# Tuning a helical minibinder against chemerin

The binding site on retinoic acid receptor responder protein 2, also called chemerin, mixes positively charged arginines with histidines, aromatic rings and proline-rich loops. A binder has to complement the charges, cover the greasy surfaces and find partners for exposed backbone groups, all from one small fold.

Target sequence: MKRLLITLALCLGALDPGRAELSASQRQGLQVALAEFHQHPPVHWAFRETSVDRATDKPLPAGIFVRLEFKLQQTNCRKEDWKKPECKIKPNGRKRTCLACIKLGSEDRVLGRLVHCPIQTQAPQEPEGHREAQCSRVERAGEDPHGYYFPGQFAFFKALPPD

Starting binder: GEYEKIKKMLNKYYNDKIEFLAKKLEKHGLIYEAMIEVDYALGEEASKEEEEIIYLLHEFMIKRIDAIYEELMKVIRAKKELNQ

Structure prediction before any mutation:
Amino acid sequence: MKRLLITLALCLGALDPGRAELSASQRQGLQVALAEFHQHPPVHWAFRETSVDRATDKPLPAGIFVRLEFKLQQTNCRKEDWKKPECKIKPNGRKRTCLACIKLGSEDRVLGRLVHCPIQTQAPQEPEGHREAQCSRVERAGEDPHGYYFPGQFAFFKALPPD
Amino acid sequence: GEYEKIKKMLNKYYNDKIEFLAKKLEKHGLIYEAMIEVDYALGEEASKEEEEIIYLLHEFMIKRIDAIYEELMKVIRAKKELNQ
Repeated sequence: MKRLLITLALCLGALDPGRAELSASQRQGLQVALAEFHQHPPVHWAFRETSVDRATDKPLPAGIFVRLEFKLQQTNCRKEDWKKPECKIKPNGRKRTCLACIKLGSEDRVLGRLVHCPIQTQAPQEPEGHREAQCSRVERAGEDPHGYYFPGQFAFFKALPPD
Repeated sequence: GEYEKIKKMLNKYYNDKIEFLAKKLEKHGLIYEAMIEVDYALGEEASKEEEEIIYLLHEFMIKRIDAIYEELMKVIRAKKELNQ
């Protein structure tokens, strides 16, 4: 009931249809993915999402698992300004196709993430089996009490101590 | 008893194997992360050939990481079953 009323209020008050299409968790996951992309040293320009082709979220005991497939395009801003709303899409700017899998814990803590935005415009249109395996590992972040088997800082997992 | 000795030896074997595989997985994860950095660097100026090579390396490393992860999970499950 309260969720339905909140959804209706967002639809009635929203002037930006893209914001009305994503849940709060999906929007948070997108912001995590954009921040992750822009923090990489080789990225010099700000990119903005131009479409969200697929977005799901799934509540789990340890948190909420968010999966996003979206496209980015280069703007006229430097990466430090990626949050600025005045950054305009460059019509012939570089494009990227992204997969993001984010596990959100309490208080917006990120329990695990996979974010990869290759430039390859000829990449397969659907995720391949190994990408699904990577996302399944992010989905399981924080769910296993023997979590030290989630090693690494990049997209796979963070190691947790043994019990 | 004799079973308790065997159980203790198997737990040590599993713990040692888990540590080894977890370190191996972390090393491969760092290599994969470095490949992402190269992808992003080349993406500003990459040729079609460079994009294809990076894609193939990415696919190879993911398959290898998946294999290491699955082996680690098998050992963790075996240890858990031993101690139930």

Every structure and effect described here is a computed prediction, and none comes from a binding experiment.

The 84-residue binder meets the target with two helices and the loop between them. Helix 1 lies against target His40 and Pro42, the loop reaches target Arg94, and helix 2 runs past target His116, His130 and Arg137. Each step mutates the current lead, which at first is the starting binder, and is compared with it.

## 1. E37L + Y40N + E59N + I65Y

E37L + Y40N + E59N + I65Y is predicted to weaken binding, and no reliable complex emerges. In the lead, binder Glu37 hydrogen-bonds to target His40. Binder Tyr40 nestles among target Phe37, His40 and Val43 and hydrogen-bonds to the backbone of target Cys117. Leucine cannot hydrogen-bond through its side chain and asparagine is much smaller than tyrosine, so either could contribute to the setback.

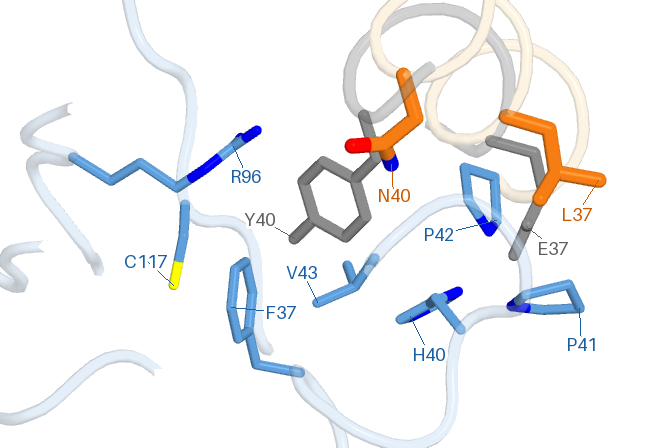
Y40N and E37L laid onto the earlier pose near target Phe37, His40, Val43 and Cys117, with old side chains gray, new ones orange and target residues blue. Each close-up shows one of several predicted models, with close polar atoms joined by dashes; the text counts only contacts that most of the models share.

## 2. E37H + E52D + E70R

With E37H + E52D + E70R, predicted binding is reduced and the placement is uncertain. Binder position 37 gives up the carboxylate that met target His40, while position 70 brings a positive charge near target Arg137. Both are plausible costs. Binder Glu52 had no persistent partner.

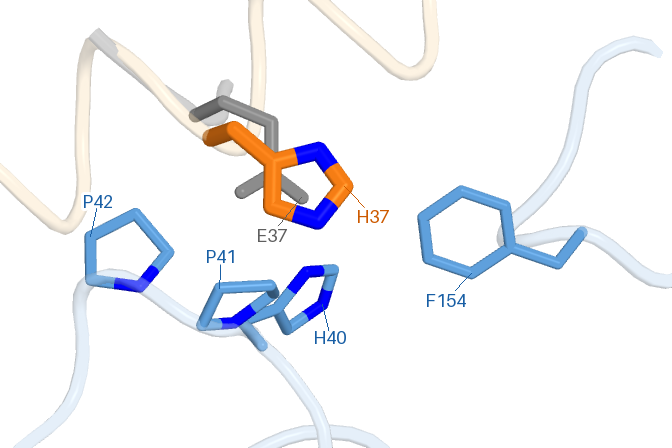
E37H beside target His40, Pro41, Pro42 and Phe154.

## 3. E44D

E44D leaves predicted binding essentially unchanged. In the binder's loop, Glu44 only grazes the target, whereas the shorter aspartate forms a salt bridge and a backbone hydrogen bond with target Arg94. The new contacts bring no evident benefit, and the lead keeps glutamate.

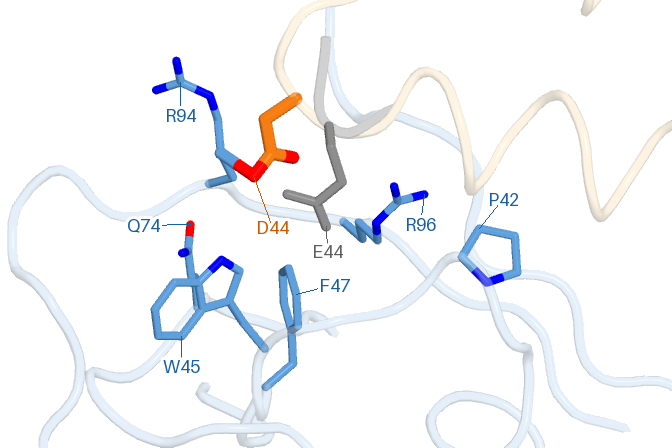
E44D near target Pro42, Trp45, Arg94 and Arg96.

## 4. I36M + D66N + M73Y

The predicted effect of I36M + D66N + M73Y is negative, with no dependable pose. Binder Asp66 forms a salt bridge with target Arg137 in the lead, which neutral asparagine cannot do. That is a reasonable suspect, since binder Ile36 and Met73 had little or no contact, though their replacements may also matter.

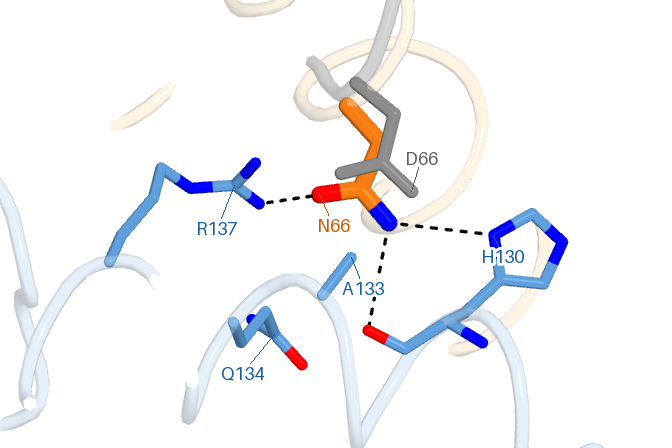
D66N beside target His130, Ala133, Gln134 and Arg137.

## 5. A41G

A41G is predicted to strengthen binding and becomes the current lead. Binder Ala41, at the end of helix 1, rested against target Pro42; glycine only brushes it. Meanwhile binder Asp39 gains a backbone hydrogen bond with target Arg96, and binder Leu42 settles against target Ile119. Removing the methyl group may give the neighboring backbone room or freedom to fit better.

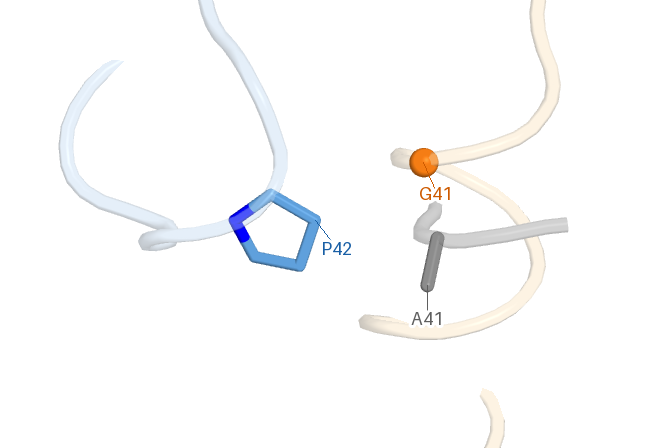
A41G next to target Pro42.

## 6. E33K + Y55L + H58K

E33K + Y55L + H58K is predicted to bind much worse. Binder Tyr55 lay along target Gln122, Ala123 and Pro124, but leucine meets target Thr121 instead. Binder His58 leaned on target His116, while lysine only skims Pro118, and Lys33 finds no lasting partner. The binder moves, and its Glu70 loses a salt bridge to target Arg137. Removing both rings may loosen the seating of helix 2.

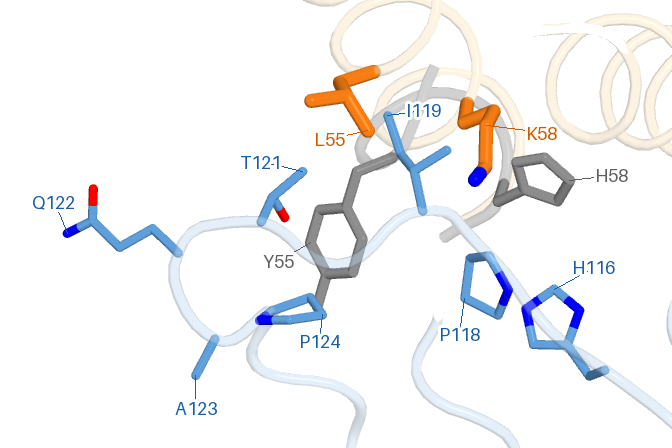
Y55L and H58K near target His116, Pro118 and the Thr121 to Pro124 stretch.

## 7. L25P + Y55F + D66M

L25P + Y55F + D66M sharply reduces predicted binding and leaves no trustworthy pose. Proline at binder position 25, away from the interface, could disrupt helix 1. Methionine cannot reproduce the bonds from binder Asp66 to target His130 and Arg137. With those changes present, the loss of the Tyr55 hydroxyl cannot be judged.

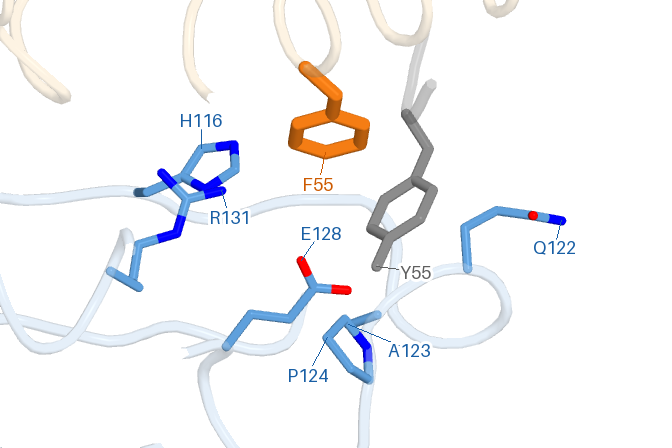
Y55F laid onto the earlier pose near target Gln122, Pro124, Glu128 and Arg131.

## 8. G43D + Y69Q + M73E

G43D + Y69Q + M73E is predicted to strengthen binding greatly, and all three mutations enter the current lead. Binder Tyr69 lay against target Arg137 and Phe150; glutamine stays against Arg137 and hydrogen-bonds to it and to Gln134. Binder Met73 had no regular partner, but glutamate forms salt bridges with target Arg137 and Arg140. Asp43 keeps the loop's backbone hydrogen bond to target Arg94.

Elsewhere, binder Leu30 reaches target Phe157 and binder Ile76 reaches target Tyr148, although the Glu70 salt bridge goes. Matching the arginines with polar and acidic groups is a likely explanation, but no single mutation can take the credit.

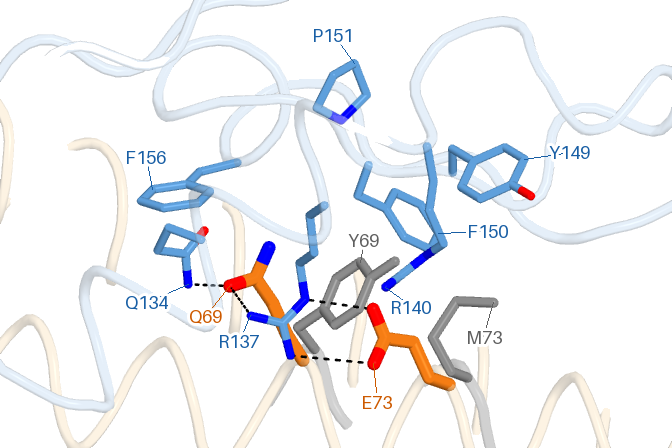
Y69Q and M73E facing target Gln134, Arg137, Arg140 and Phe150.

## 9. E33I + G41L + Y55K + E59L

For E33I + G41L + Y55K + E59L, the predicted effect is strongly negative, and the binder has no well-defined position. Leucine adds bulk at binder position 41, where shrinking the side chain had helped. The mutations also remove the Tyr55 ring from target Gln122 and Pro124 and the Glu59 charge from target Arg131. Any of these could be costly.

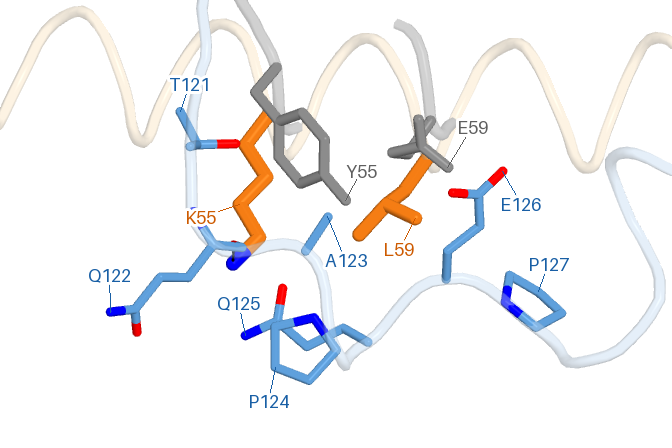
Y55K and E59L beside the target loop from Thr121 to Pro127.

## 10. E37D

Predicted binding is about the same with E37D, so the lead stands. Like glutamate, binder Asp37 hydrogen-bonds to target His40 and touches Pro42. Binder Ile36 gains contact with target His40, while binder Tyr55 and His58 lose hydrogen bonds. Either length of acid appears acceptable here.

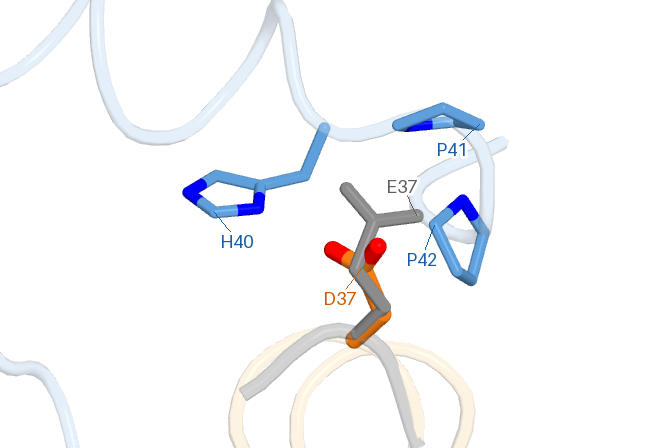
E37D beside target His40, Pro41 and Pro42.

## 11. Y55K + H58F + L72Y

Y55K + H58F + L72Y is predicted to weaken binding severely, and no convincing complex forms. Lysine lacks the flat face that binder Tyr55 offers the target loop. Phenylalanine cannot make the hydrogen bond from binder His58 to target His116, and tyrosine may crowd the spot where binder Leu72 meets target Phe150. Their separate effects are unknown.

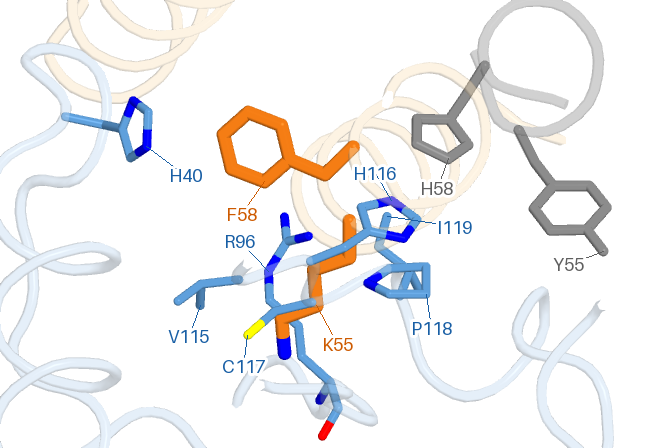
Y55K and H58F laid onto the earlier pose near target His116, Cys117, Pro118 and Ile119.

## 12. A67P

A67P is predicted to bind worse. Neither residue at this binder position holds a contact with the target, but proline lacks the amide hydrogen that a helix needs and probably distorts helix 2. The binder repositions, gaining contacts with target Arg131, Pro118 and Ile119 while its Glu26 and Leu30 leave target Phe157.

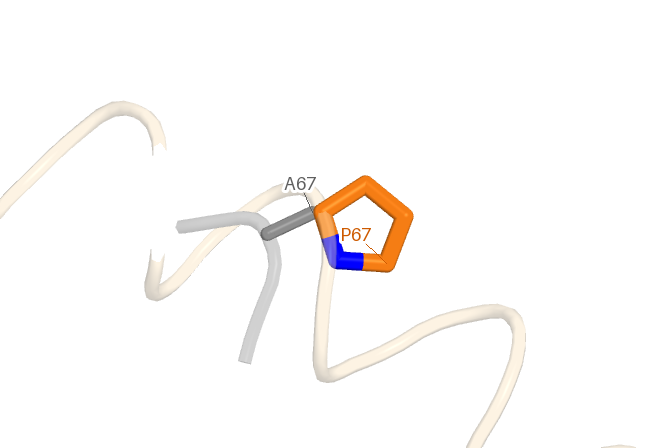
A67P, with no target residue close enough to be drawn.

## 13. H58K

H58K alone is predicted to weaken binding substantially. Binder His58 hydrogen-bonds to and rests on target His116, whereas lysine makes only glancing contact with His116 and Pro118. Farther away, helix 1 loses contacts with target Phe157 and Gln153. In this particular sequence, the histidine may help hold the binder in register.

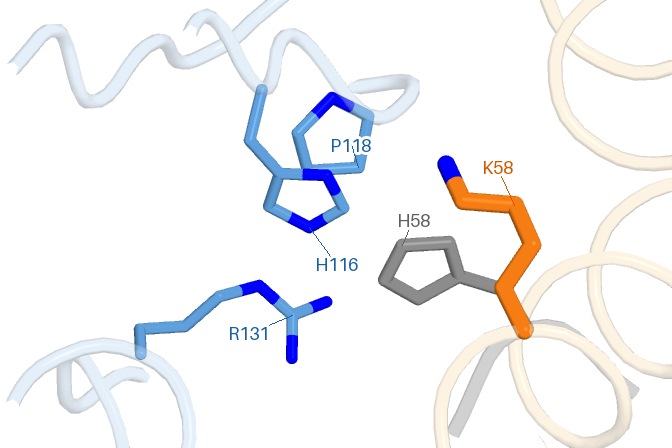
H58K near target His116, Pro118 and Arg131.

## 14. A22P + Y40F + L42F

A22P + Y40F + L42F brings a large drop in predicted binding, with no credible pose. Phenylalanine at binder position 40 keeps the ring but lacks the hydroxyl, the likely link to the backbone of target Cys117. Binder Leu42, which lay against target Ile119, becomes bulkier, and Pro22 could bend helix 1. The cause cannot be narrowed further.

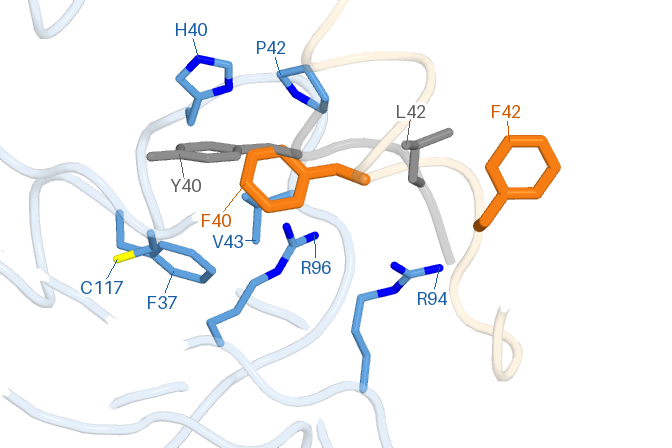
Y40F and L42F near target Phe37, His40, Val43, Arg94 and Cys117.

## 15. E33K

With E33K, predicted binding is effectively unchanged, and the mutation is not kept. Binder Glu33 touched target Phe157, and lysine touches Phe154 instead. Tolerance of a charge reversal suggests that this helix 1 position depends little on charge.

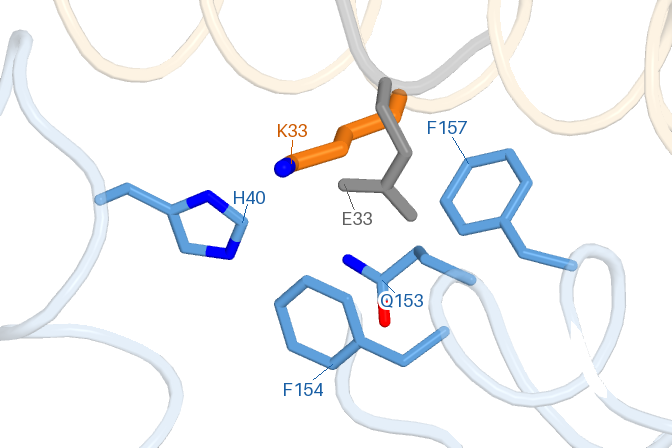
E33K near target His40, Gln153, Phe154 and Phe157.

## 16. G29S + E33K + E37D + H58K

G29S + E33K + E37D + H58K improves predicted binding and becomes the current lead. Binder Ser29 rests on target Phe156, which glycine hardly reached. Asp37 retains the hydrogen bond to target His40, Lys33 has no stable partner, and Lys58 again only skims target His116 and Pro118. Binder Tyr32 gains a hydrogen bond to target Arg131, Ile36 meets target His40, and the Leu42 backbone bonds to target Arg94.

Individually, E33K and E37D were neutral and H58K was strongly unfavorable. G29S was never tried alone, so the gain could come from serine or from the combination. The cost of losing His58 evidently depends on the surrounding sequence.

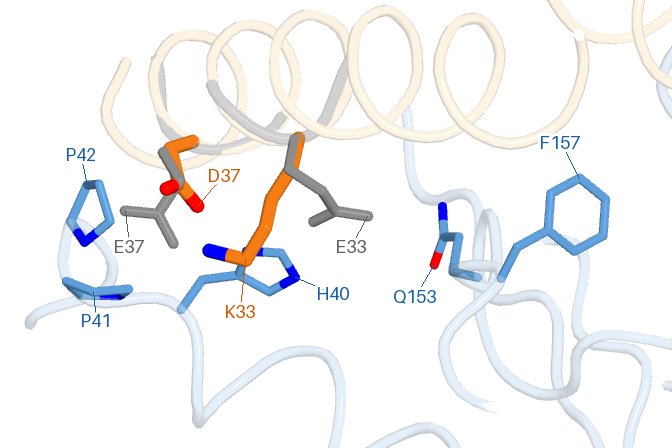
E37D and E33K near target His40, Pro42, Gln153 and Phe157.

## 17. L42V + A46P + E51Q + I76N

L42V + A46P + E51Q + I76N is predicted to bind far worse. Binder Glu51 formed a salt bridge with target Arg94 and lay against Ile119; neutral glutamine meets target Thr121 instead. Val42 trades a backbone bond with target Arg94 for one with Arg96, and Asn76 loses isoleucine's snug contact with target Tyr148. The binder sits differently, perhaps because these losses combine with a loop stiffened by Pro46.

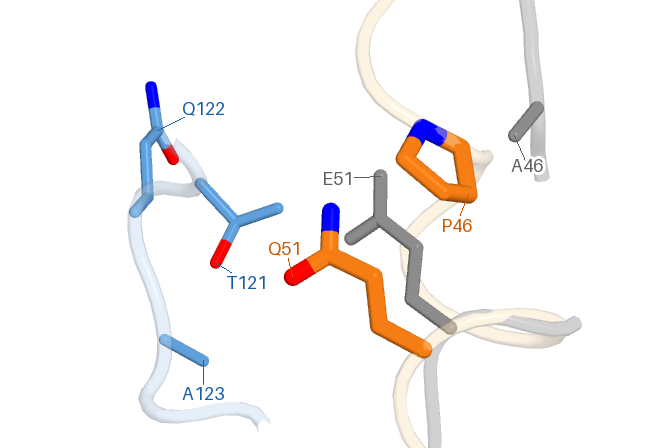
E51Q and A46P near target Thr121, Gln122 and Ala123, with the old binder laid onto the new pose.

## 18. E26I + Y55V + Q69L

The predicted effect of E26I + Y55V + Q69L is strongly negative. Small Val55 scarcely reaches the target loop, where tyrosine covered Pro118 and Gln122. Leu69 cannot make glutamine's hydrogen bonds to target Gln134 and Arg137 and lands on Phe157, while Ile26 moves from target Phe156 to Phe154. The displaced binder also loses the bond from its Asp37 to target His40. The new greasy contacts apparently fail to compensate.

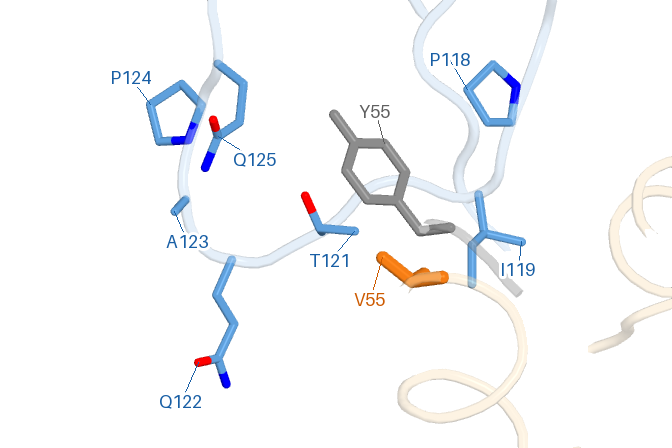
Y55V beside target Pro118, Ile119 and the Thr121 to Gln125 stretch.

## The final design

The best design overall comes from step 16. It carries G29S + E33K + E37D + A41G + G43D + H58K + Y69Q + M73E, has a confidently modelled interface, and is predicted to bind far better than the starting binder.

Final binder: GEYEKIKKMLNKYYNDKIEFLAKKLEKHSLIYKAMIDVDYGLDEEASKEEEEIIYLLKEFMIKRIDAIQEELEKVIRAKKELNQ

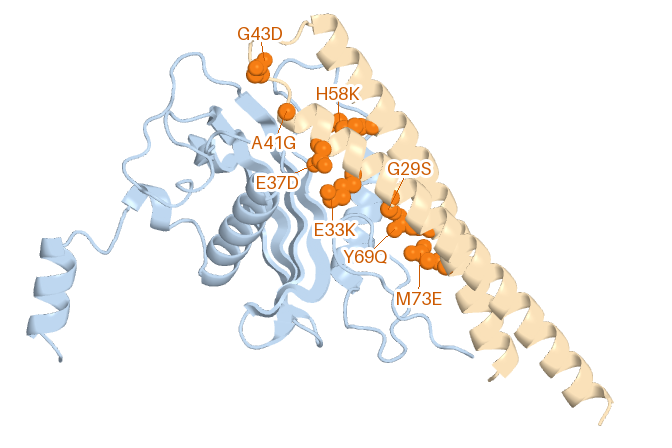
The whole final complex, with the target pale blue, the binder pale orange and side chains that differ from the start shown as orange spheres.

## What this target wants

The predictions favor acidic and polar side chains opposite the target's arginines. On binder helix 2, Glu51 pairs with target Arg94, Glu59 with Arg131, Asp66 with Arg137, and Glu73 with Arg137 and Arg140, while Gln69 hydrogen-bonds to target Gln134 and Arg137.

Around the end of helix 1, they favor an acid at binder position 37 for target His40, tyrosine at 40 for the Phe37 pocket and Cys117 backbone, and glycine at 41, where the neighboring backbone meets target Arg94 and Arg96.

The modelled packing relies on binder Leu42 against target Ile119, Tyr55 along the target's proline-rich loop, Ser29 and Leu30 against target Phe156, and Leu72 and Ile76 against target Phe150 and Tyr148. Binder position 33 is tolerant, while lysine at 58 is favored only in combination.

The predictions argue against proline within the helices, bulk at position 41, neutralizing the interface acids and replacing Tyr40 or Tyr55. Most of those warnings rest on grouped mutations, so they are firmer as a pattern than for any one residue.